# A minibinder against an NYN domain-containing protein

The target is an NYN domain-containing protein from Actinomycetes, possibly a single domain of it.

Target sequence: MNGKFTSLRSHRAIHLIDAENLVGGPVLSRLDVVRLRDAYSTSVPVGPMDHIVVATAHNSLLSVGAEWRGIRHEMRSGKDGADICLAEIVVYEHLAERFESIFIGSGDGGLAPFAAHLASQGASVTAVSRIGSLSPRMRLAASNIIYLDRPNVAAAMAS

Starting binder: MSEEKEELKKLVKKVKKENGDEDVDVSELVEIFLPFMKATGEGSIEEYLSFISMLVKVKKRRK

Here is the predicted structure of the unmutated complex.
Amino acid sequence: MNGKFTSLRSHRAIHLIDAENLVGGPVLSRLDVVRLRDAYSTSVPVGPMDHIVVATAHNSLLSVGAEWRGIRHEMRSGKDGADICLAEIVVYEHLAERFESIFIGSGDGGLAPFAAHLASQGASVTAVSRIGSLSPRMRLAASNIIYLDRPNVAAAMAS
Amino acid sequence: MSEEKEELKKLVKKVKKENGDEDVDVSELVEIFLPFMKATGEGSIEEYLSFISMLVKVKKRRK
């Protein structure tokens, strides 16, 4: 039998999510996490082999652990802490070699150089942003754009 | 080497001096930032300094 292994890279993505950027405010309660999780998965195609990284402040640890299982949670504090955390992952973790698609869950222009860096390495880079919050630089740097379906109102629908 | 790459090197060196981080590799920072310049076109000096400063902080935190 001529075995052919399909590369895990070719069937999976990584999602780098700045939780507070996508919510447009603090992510503190379990409800905040449910709202974000549901809004993200409704708008973004998340495959079964995908890796999800969520960057938050430290005071969200228990809420994320309770409501968003099976993800990599990165806790950072201070100004720009989530941006720096996600940027560090982009610089050091060889994402374009490991994943076919990279989703950056932030509209922040501060992450645009890292999106361009990944794209230059051959990755498909999608920026995920709240409507009206995508920086012009990120729009130019990413290969594709997805706008969330209003995560701030997902909890009001409480379905 | 393009004129854009040389200007970027100068900016990176300036940011490294201001942050006091002599161990960060200028060439590596330029390599990360150059595709951004190409994708977005010319930006203001302040924008480039801000992005380079963030890259320097990222490299500094790994030490």
């Amino acid at each position: 039998m001529n075995g052919k292994f399909t590369s895990l890279r070719s069937h999976r993505a990584i999602h780098l999510i700045d939780a507070e950027n996508l919510v447009g405010g603090p992510v503190l309660s379990r409800l905040d996490v449910v709202r974000l999780r549901d809004a993200y998965s409704t708008s973004v195609p998340v495959g079964p082999m995908d890796h999800i990284v969520v960057a938050t402040a430290h005071n969200s640890l228990l809420s994320v652990g309770a409501e968003w299982r099976g993800i990599r949670h990165e806790m950072r504090s201070g100004k720009d802490g989530a941006d720096i955390c996600l940027a560090e992952i982009v610089v050091y973790e060889h994402l374009a070699e490991r994943f076919e698609s990279i989703f950056i869950g932030s509209g922040d222009g501060g992450l645009a150089p890292f999106a361009a860096h990944l794209a230059s390495q051959g990755a498909s880079v999608t920026a995920v942003s709240r409507i009206g919050s995508l920086s012009p630089r990120m729009r130019l740097a990413a290969s594709n754009i997805i706008y969330l379906d209003r995560p701030n109102v997902a909890a009001a629908m409480a379905s | 080497m393009s004129e854009e790459k040389e200007e970027l090197k100068k900016l990176v060196k300036k940011v490294k001096k201001e942050n006091g981080d002599e161990d960060v590799d200028v060439s590596e920072l330029v390599e990360i930032f150059l595709p951004f310049m190409k994708a977005t076109g010319e930006g203001s000096i302040e924008e480039y300094l801000s992005f380079i400063s963030m890259l320097v902080k990222v490299k500094k935190r790994r030490k």

The structures and outcomes here are model predictions, and experiments might show different effects on binding. The binder has 63 residues, so any higher residue number belongs to the target.

The starting design meets the target with its second and third helices. On helix 2, Ile32 lies against the target's His117, Pro35 against Ala116 and Ser120, and Phe36 against Ala112, Pro113 and Arg137. Thr40 makes a backbone hydrogen bond with Arg137.

On helix 3, Glu47 forms a salt bridge with that same arginine. Phe51 meets the target's Pro113, Met54 and Leu55 meet Phe114, and Val58 touches Ala87, Glu88, Val91 and Tyr92. Arg61 sits near the target's Arg76, and Arg62, in the tail, pairs with Glu88.

## Helix 3 and the tail

Problem: What does K57L+R62A do, removing positive charges from helix 3 and the tail?

Solution: The variant ranks lower than the start and cannot be placed reliably on the target. Lys57 only grazed the target's Ile84, whereas Arg62 lay against Tyr92 and formed a salt bridge with Glu88. Alanine is too short to replace either interaction, which may be the cost.

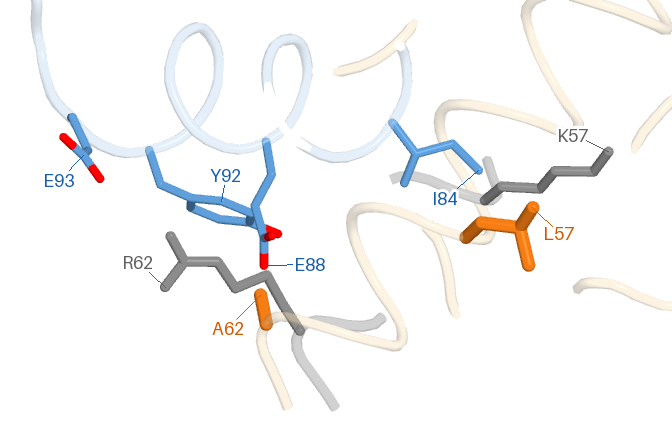
R62A and K57L near the target's Ile84, Glu88 and Tyr92, with old side chains gray, new ones orange and target residues blue. Each close-up shows one of several predicted models, with close polar atoms joined by dashes; the text counts only contacts that most of the models share.

Problem: How does S2G+R61A+R62H fare, changing both ends of the binder?

Solution: Predicted affinity rises sharply, and this becomes the running best. Position 2 makes no lasting target contact. Ala61 sits lightly by the target's Arg76, Ile84 and Glu88, plausibly relieving repulsion between Arg61 and Arg76. His62 still rests against Glu88 and Tyr92, with a hydrogen bond replacing the salt bridge. No substitution can be credited alone.

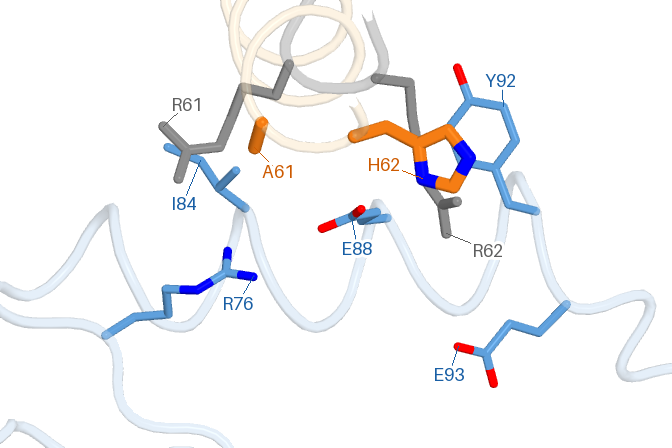
R62H and R61A beside the target's Arg76, Ile84, Glu88 and Tyr92.

## Helix 2 and its neighbors

Problem: What follows from P35Y+E42K+E47A, spanning helix 2, the next loop and helix 3?

Solution: The variant ranks far lower, and its placement is uncertain. Bulky tyrosine replaces a proline that fitted against the target's Ala116, His117 and Ser120. Glu47's salt bridge with Arg137 is forfeited, and Glu42, near that arginine, turns positive. Crowding or unfavorable charge could be responsible.

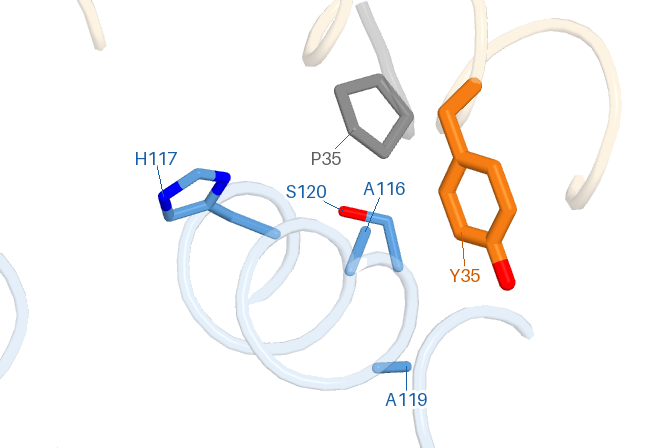
P35Y with the target's Ala116, His117 and Ser120.

Problem: Does I32L+M54L, placing leucine in both contacting helices, make a difference?

Solution: The modelled interface improves, giving a new running best. Leu32 keeps the target's His117 but leaves Phe114, while Leu54 keeps Asp83 and Phe114 and exchanges Ala87 for Ile84. The binder's Phe33 moves from Pro113 to Val91, Phe114 and His117. A better seat for its ring on this largely nonpolar patch may explain the gain.

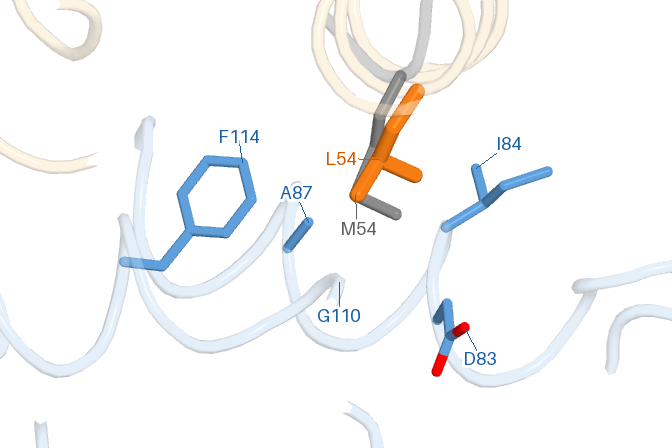
M54L among the target's Asp83, Ile84, Ala87 and Phe114.

Problem: What happens when helix 2 takes two longer side chains, P35K+T40M?

Solution: Predicted affinity is about the same, and the running best stays. Pro35 had lost steady contact, whereas Lys35 touches the target's His117 and makes a backbone hydrogen bond with it. Thr40 touched Ala112 and Ala141; Met40 covers Ala112, Pro113, Ala116 and Arg137. Phe33 loses its patch, but Phe36 takes over Val91 and Phe114, so gains and losses may cancel.

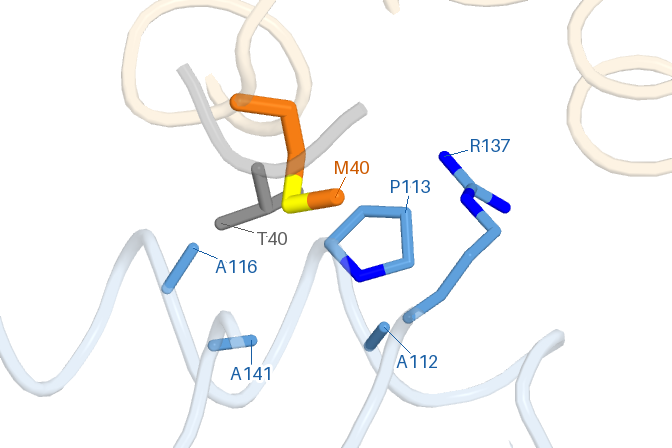
T40M near the target's Ala112, Pro113, Ala116 and Arg137, with the old binder overlaid on the new pose.

Problem: And if that lysine comes with a charge reversal in helix 1, as E6K+P35K?

Solution: The modelled interface deteriorates severely. Position 6 stays away from the target, and Lys35 touches His117 without the hydrogen bond. Phe33 again leaves Val91, Phe114 and His117. The binder's Phe51 picks up Phe114, apparently too little compensation.

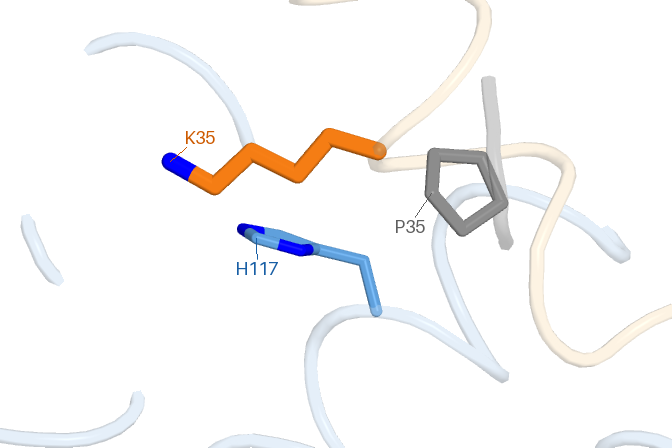
P35K beside the target's His117, with the old binder overlaid.

Problem: What if the reversal lies in the loop after helix 2, as P35K+E42K?

Solution: This variant ranks far below the running best. Lys35 meets the target's His117, Phe33 is displaced, and Phe36 picks up Val91 and Phe114. Glu42 had no lasting contact, but Lys42 brushes Arg137, so like charges may contribute to the loss.

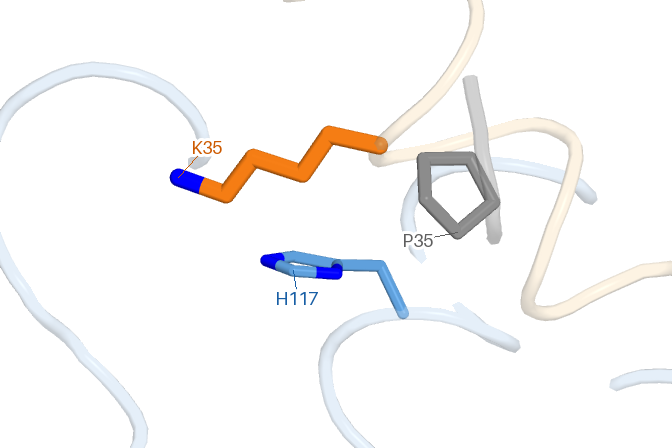
P35K and the target's His117, with the old binder overlaid.

Problem: Can L34T+A39G, two smaller side chains in helix 2, change anything?

Solution: The pair is computed to be favorable and is carried forward as the running best. Neither position holds a contact with the target, before or after. Farther away, His62 gains a backbone hydrogen bond with the target's Glu88. The effect is presumably indirect, and the contacts leave its cause unclear.

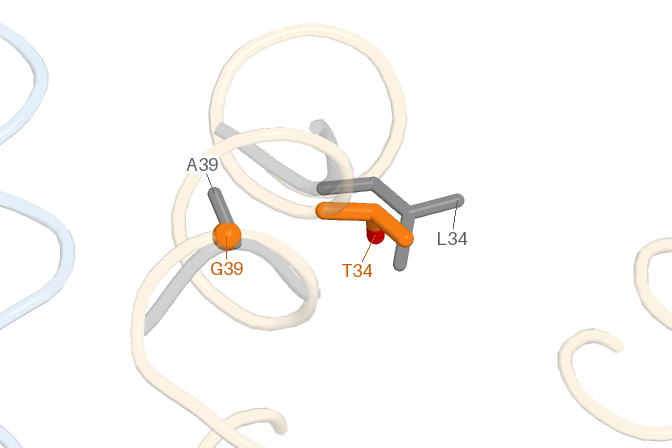
A39G and L34T, with no target residue close enough to draw.

## The rim of the interface and the Arg137 site

Problem: What does K16M+H62R do, altering helix 1 and restoring the tail's arginine?

Solution: Predicted affinity falls steeply. Position 16 is off the interface in both designs. Arg62 keeps the target's Glu88 and Tyr92 and regains the salt bridge, but the backbone hydrogen bond disappears. Histidine may suit this site better despite arginine's complementary charge, although K16M could also affect the binder's fold.

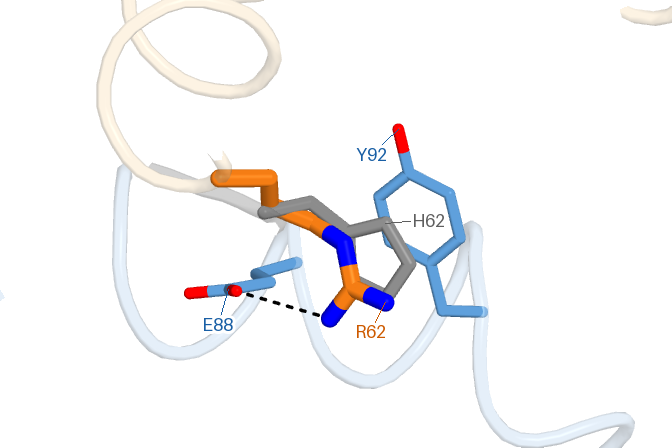
H62R against the target's Glu88 and Tyr92.

Problem: How does L29Y+F36V+G41S, along helix 2 and into the loop, compare?

Solution: It ranks much lower. Tyr29 turns a glancing contact into packing with the target's Val91 and a hydrogen bond to Tyr92. However, the smaller Val36 keeps only Pro113 and Ala116, giving up His117 and Ser120. Ser41 loses glycine's backbone hydrogen bond with Arg137, and Thr40 comes away too. The loop may need a backbone shape that glycine adopts more easily.

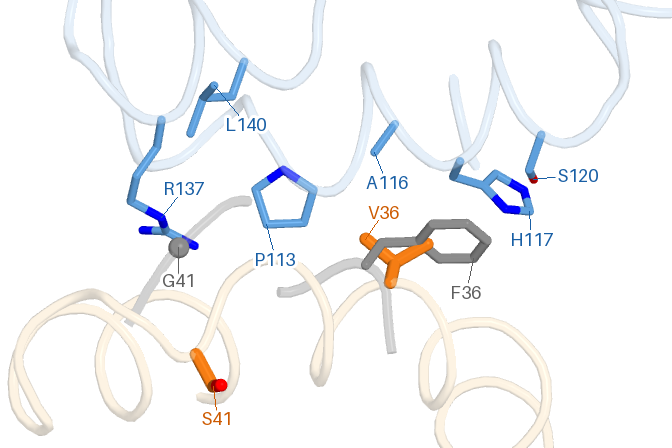
F36V and G41S with the target's Pro113, Ala116, His117, Ser120 and Arg137.

Problem: What comes of T40M+S50E, with one substitution each in helices 2 and 3?

Solution: The combination is computed to be strongly unfavorable. Position 50 has no lasting contact either way. In the running best, Thr40 touches the target's Ala112 and Ala141 and hydrogen-bonds to Arg137; Met40 reaches only Pro113. Leu32 and Phe33 also lose contacts. When T40M was tolerated earlier, Thr40 had no such bond to lose, which may explain the difference.

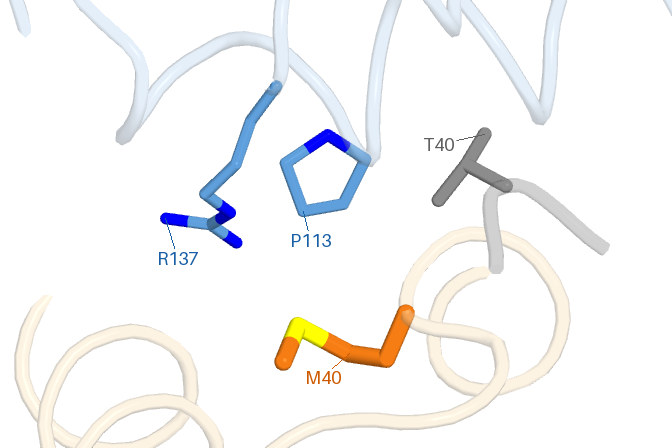
T40M near the target's Pro113 and Arg137, with the old binder overlaid.

Problem: What about the same methionine with another late in helix 3, T40M+K59M?

Solution: Predicted affinity is much lower. Met59, like the lysine, only skims the target's Tyr92. Met40 again trades threonine's contacts for Pro113 alone, while Leu32 leaves His117 and Phe33 leaves Val91 and Phe114. The repeated pattern points toward T40M, without isolating it.

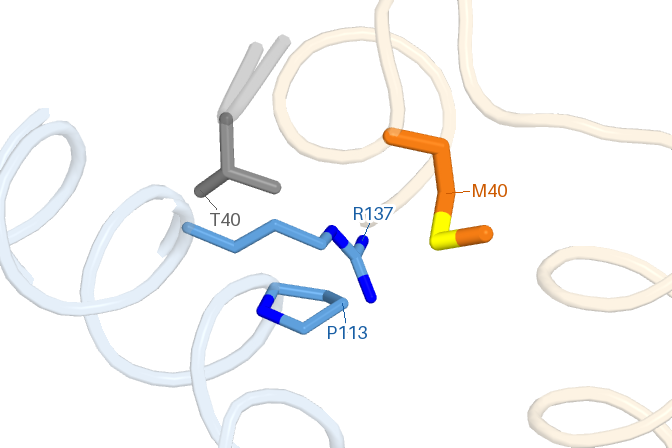
T40M with the target's Pro113 and Arg137, the old binder laid onto the new pose.

Problem: How does the pairing P35K+K59M turn out?

Solution: The modelled interface deteriorates greatly. Position 59 still just grazes the target's Tyr92. Lys35 gains His117, and Phe33 loses Val91, Phe114 and His117, as in every variant with this lysine. That displacement seems costly unless other contacts offset it, as they may have in P35K+T40M.

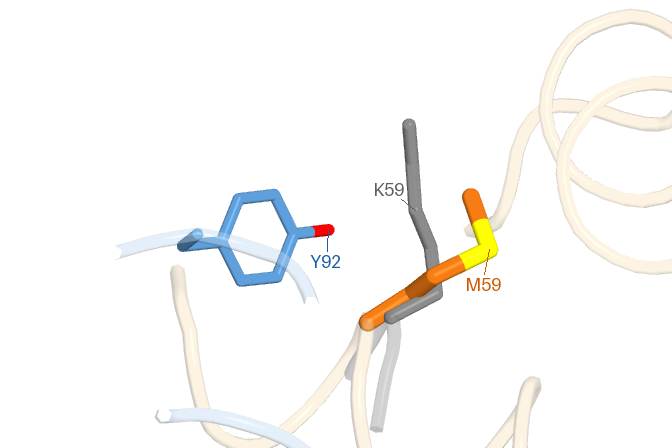
K59M next to the target's Tyr92.

Problem: What is the effect of E47G+K59V, both in helix 3?

Solution: Predicted affinity falls a long way. Val59 remains marginal beside the target's Tyr92, but Gly47 gives up the salt bridge with Arg137. The binder shifts, taking Leu32 off His117 and Phe33 off Val91 and Phe114. The charge pair may help hold the pose, and glycine can also loosen a helix.

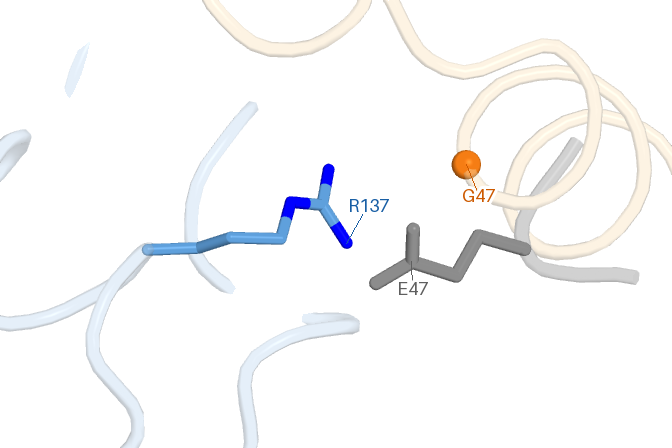
E47G and the target's Arg137.

## The nonpolar face and its borders

Problem: Where does L32K+L54M rank, adding a charge to helix 2 and restoring methionine in helix 3?

Solution: It ranks about level with the running best, which is retained. Lys32 lies against the target's His117 as leucine did, perhaps using its hydrocarbon stem. Met54 keeps Asp83, Ile84 and Phe114. Both positions appear to allow some latitude when their contacts survive.

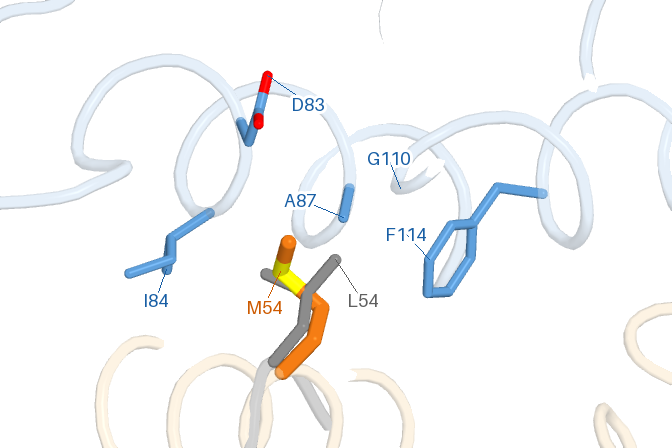
L54M by the target's Asp83, Ile84 and Phe114.

Problem: What does F36W+F51L+A61T do, resizing side chains on both contacting helices?

Solution: The variant ranks far lower and yields no trustworthy docked arrangement. Phe36 covered the target's Pro113, Ala116, His117 and Ser120, Phe51 adjoined Pro113, and Ala61 made only light contact. Changing both rings around Pro113 may spoil the fit, but there are no dependable new contacts to confirm this.

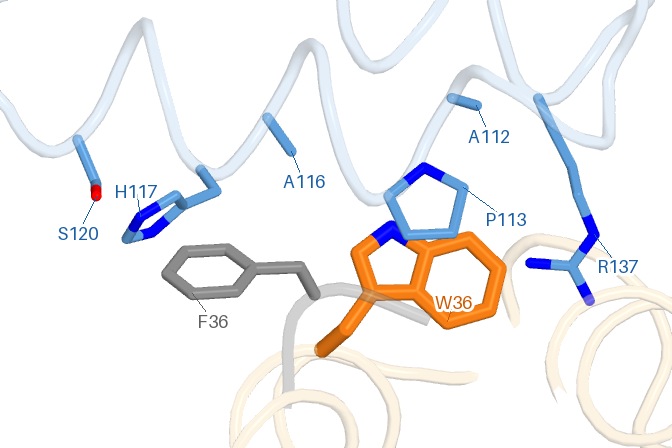
F36W with the target's Pro113, Ala116, His117 and Ser120, the variant laid onto the earlier design's pose.

Problem: And tryptophan with different partners, F36W+M37L+A61V?

Solution: Predicted affinity is lower. Trp36 keeps phenylalanine's contacts and adds a hydrogen bond to the target's His117. Leu37 preserves methionine's contacts with Pro113 and Arg137, including a backbone hydrogen bond. Val61 presses closer to Ile84 and Glu88 than alanine did, while Val58 loses Val91 and His62 loses its backbone bond to Glu88. Bulk at 61 may unseat its neighbors.

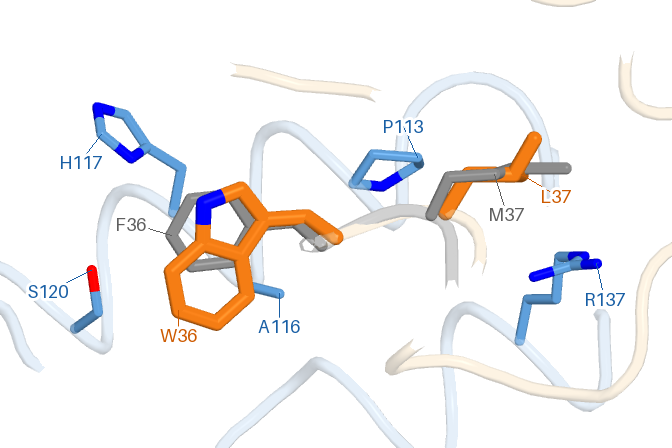
F36W and M37L beside the target's Pro113, His117, Ser120 and Arg137.

Problem: How does T40K+E42Q+A61I fare, changing helix 2, the loop and helix 3?

Solution: It is computed to be highly unfavorable. Lys40 and Gln42 lose steady contact, including the hydrogen bonds their predecessors made with the target's Arg137, which may repel the lysine. Ile61 lies against Arg76, Ile84 and Glu88, but Val58 and His62 suffer the same losses as with valine, again suggesting crowding.

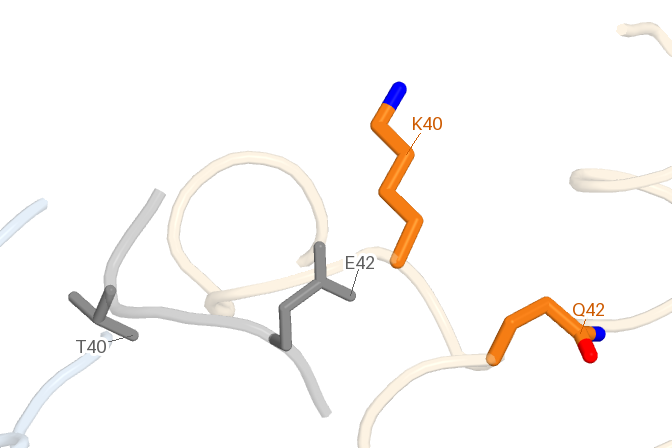
T40K and E42Q, with the old binder overlaid and no target residue close enough to draw.

## The whole interface

The best design overall carries S2G+R61A+R62H, I32L+M54L and L34T+A39G. It ranks far higher than the start, and its interface is predicted with confidence.

Final binder: MGEEKEELKKLVKKVKKENGDEDVDVSELVELFTPFMKGTGEGSIEEYLSFISLLVKVKKAHK

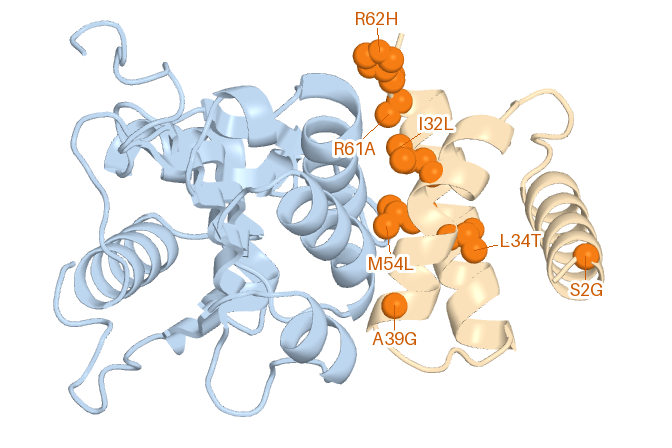
The final complex, with the target pale blue, the binder pale orange and side chains that differ from the start as orange spheres.

The predictions favor a nonpolar center. The binder's Phe33 covers the target's Val91, Phe114 and His117, and Phe36 spans Pro113, Ala116, His117 and Ser120. Met37, Phe51, Leu54, Leu55 and Val58 complete this face, with some freedom at positions 32 and 54.

At one edge, they favor surrounding the target's Arg137 with polar partners: a hydrogen bond from the small Thr40, backbone bonds involving Met37, Gly41 and Glu42, and a salt bridge from Glu47. At the other, they favor a small, uncharged residue at 61, near the target's Arg76, and histidine at 62 against Glu88 and Tyr92.

The predictions argue against positive charges beside either target arginine, removing the acid at 47, and shrinking Phe36. They also discourage longer side chains at 35, 40 and 61, where new contacts tend to displace existing ones. Since every variant combines substitutions, these preferences for single positions remain inferences.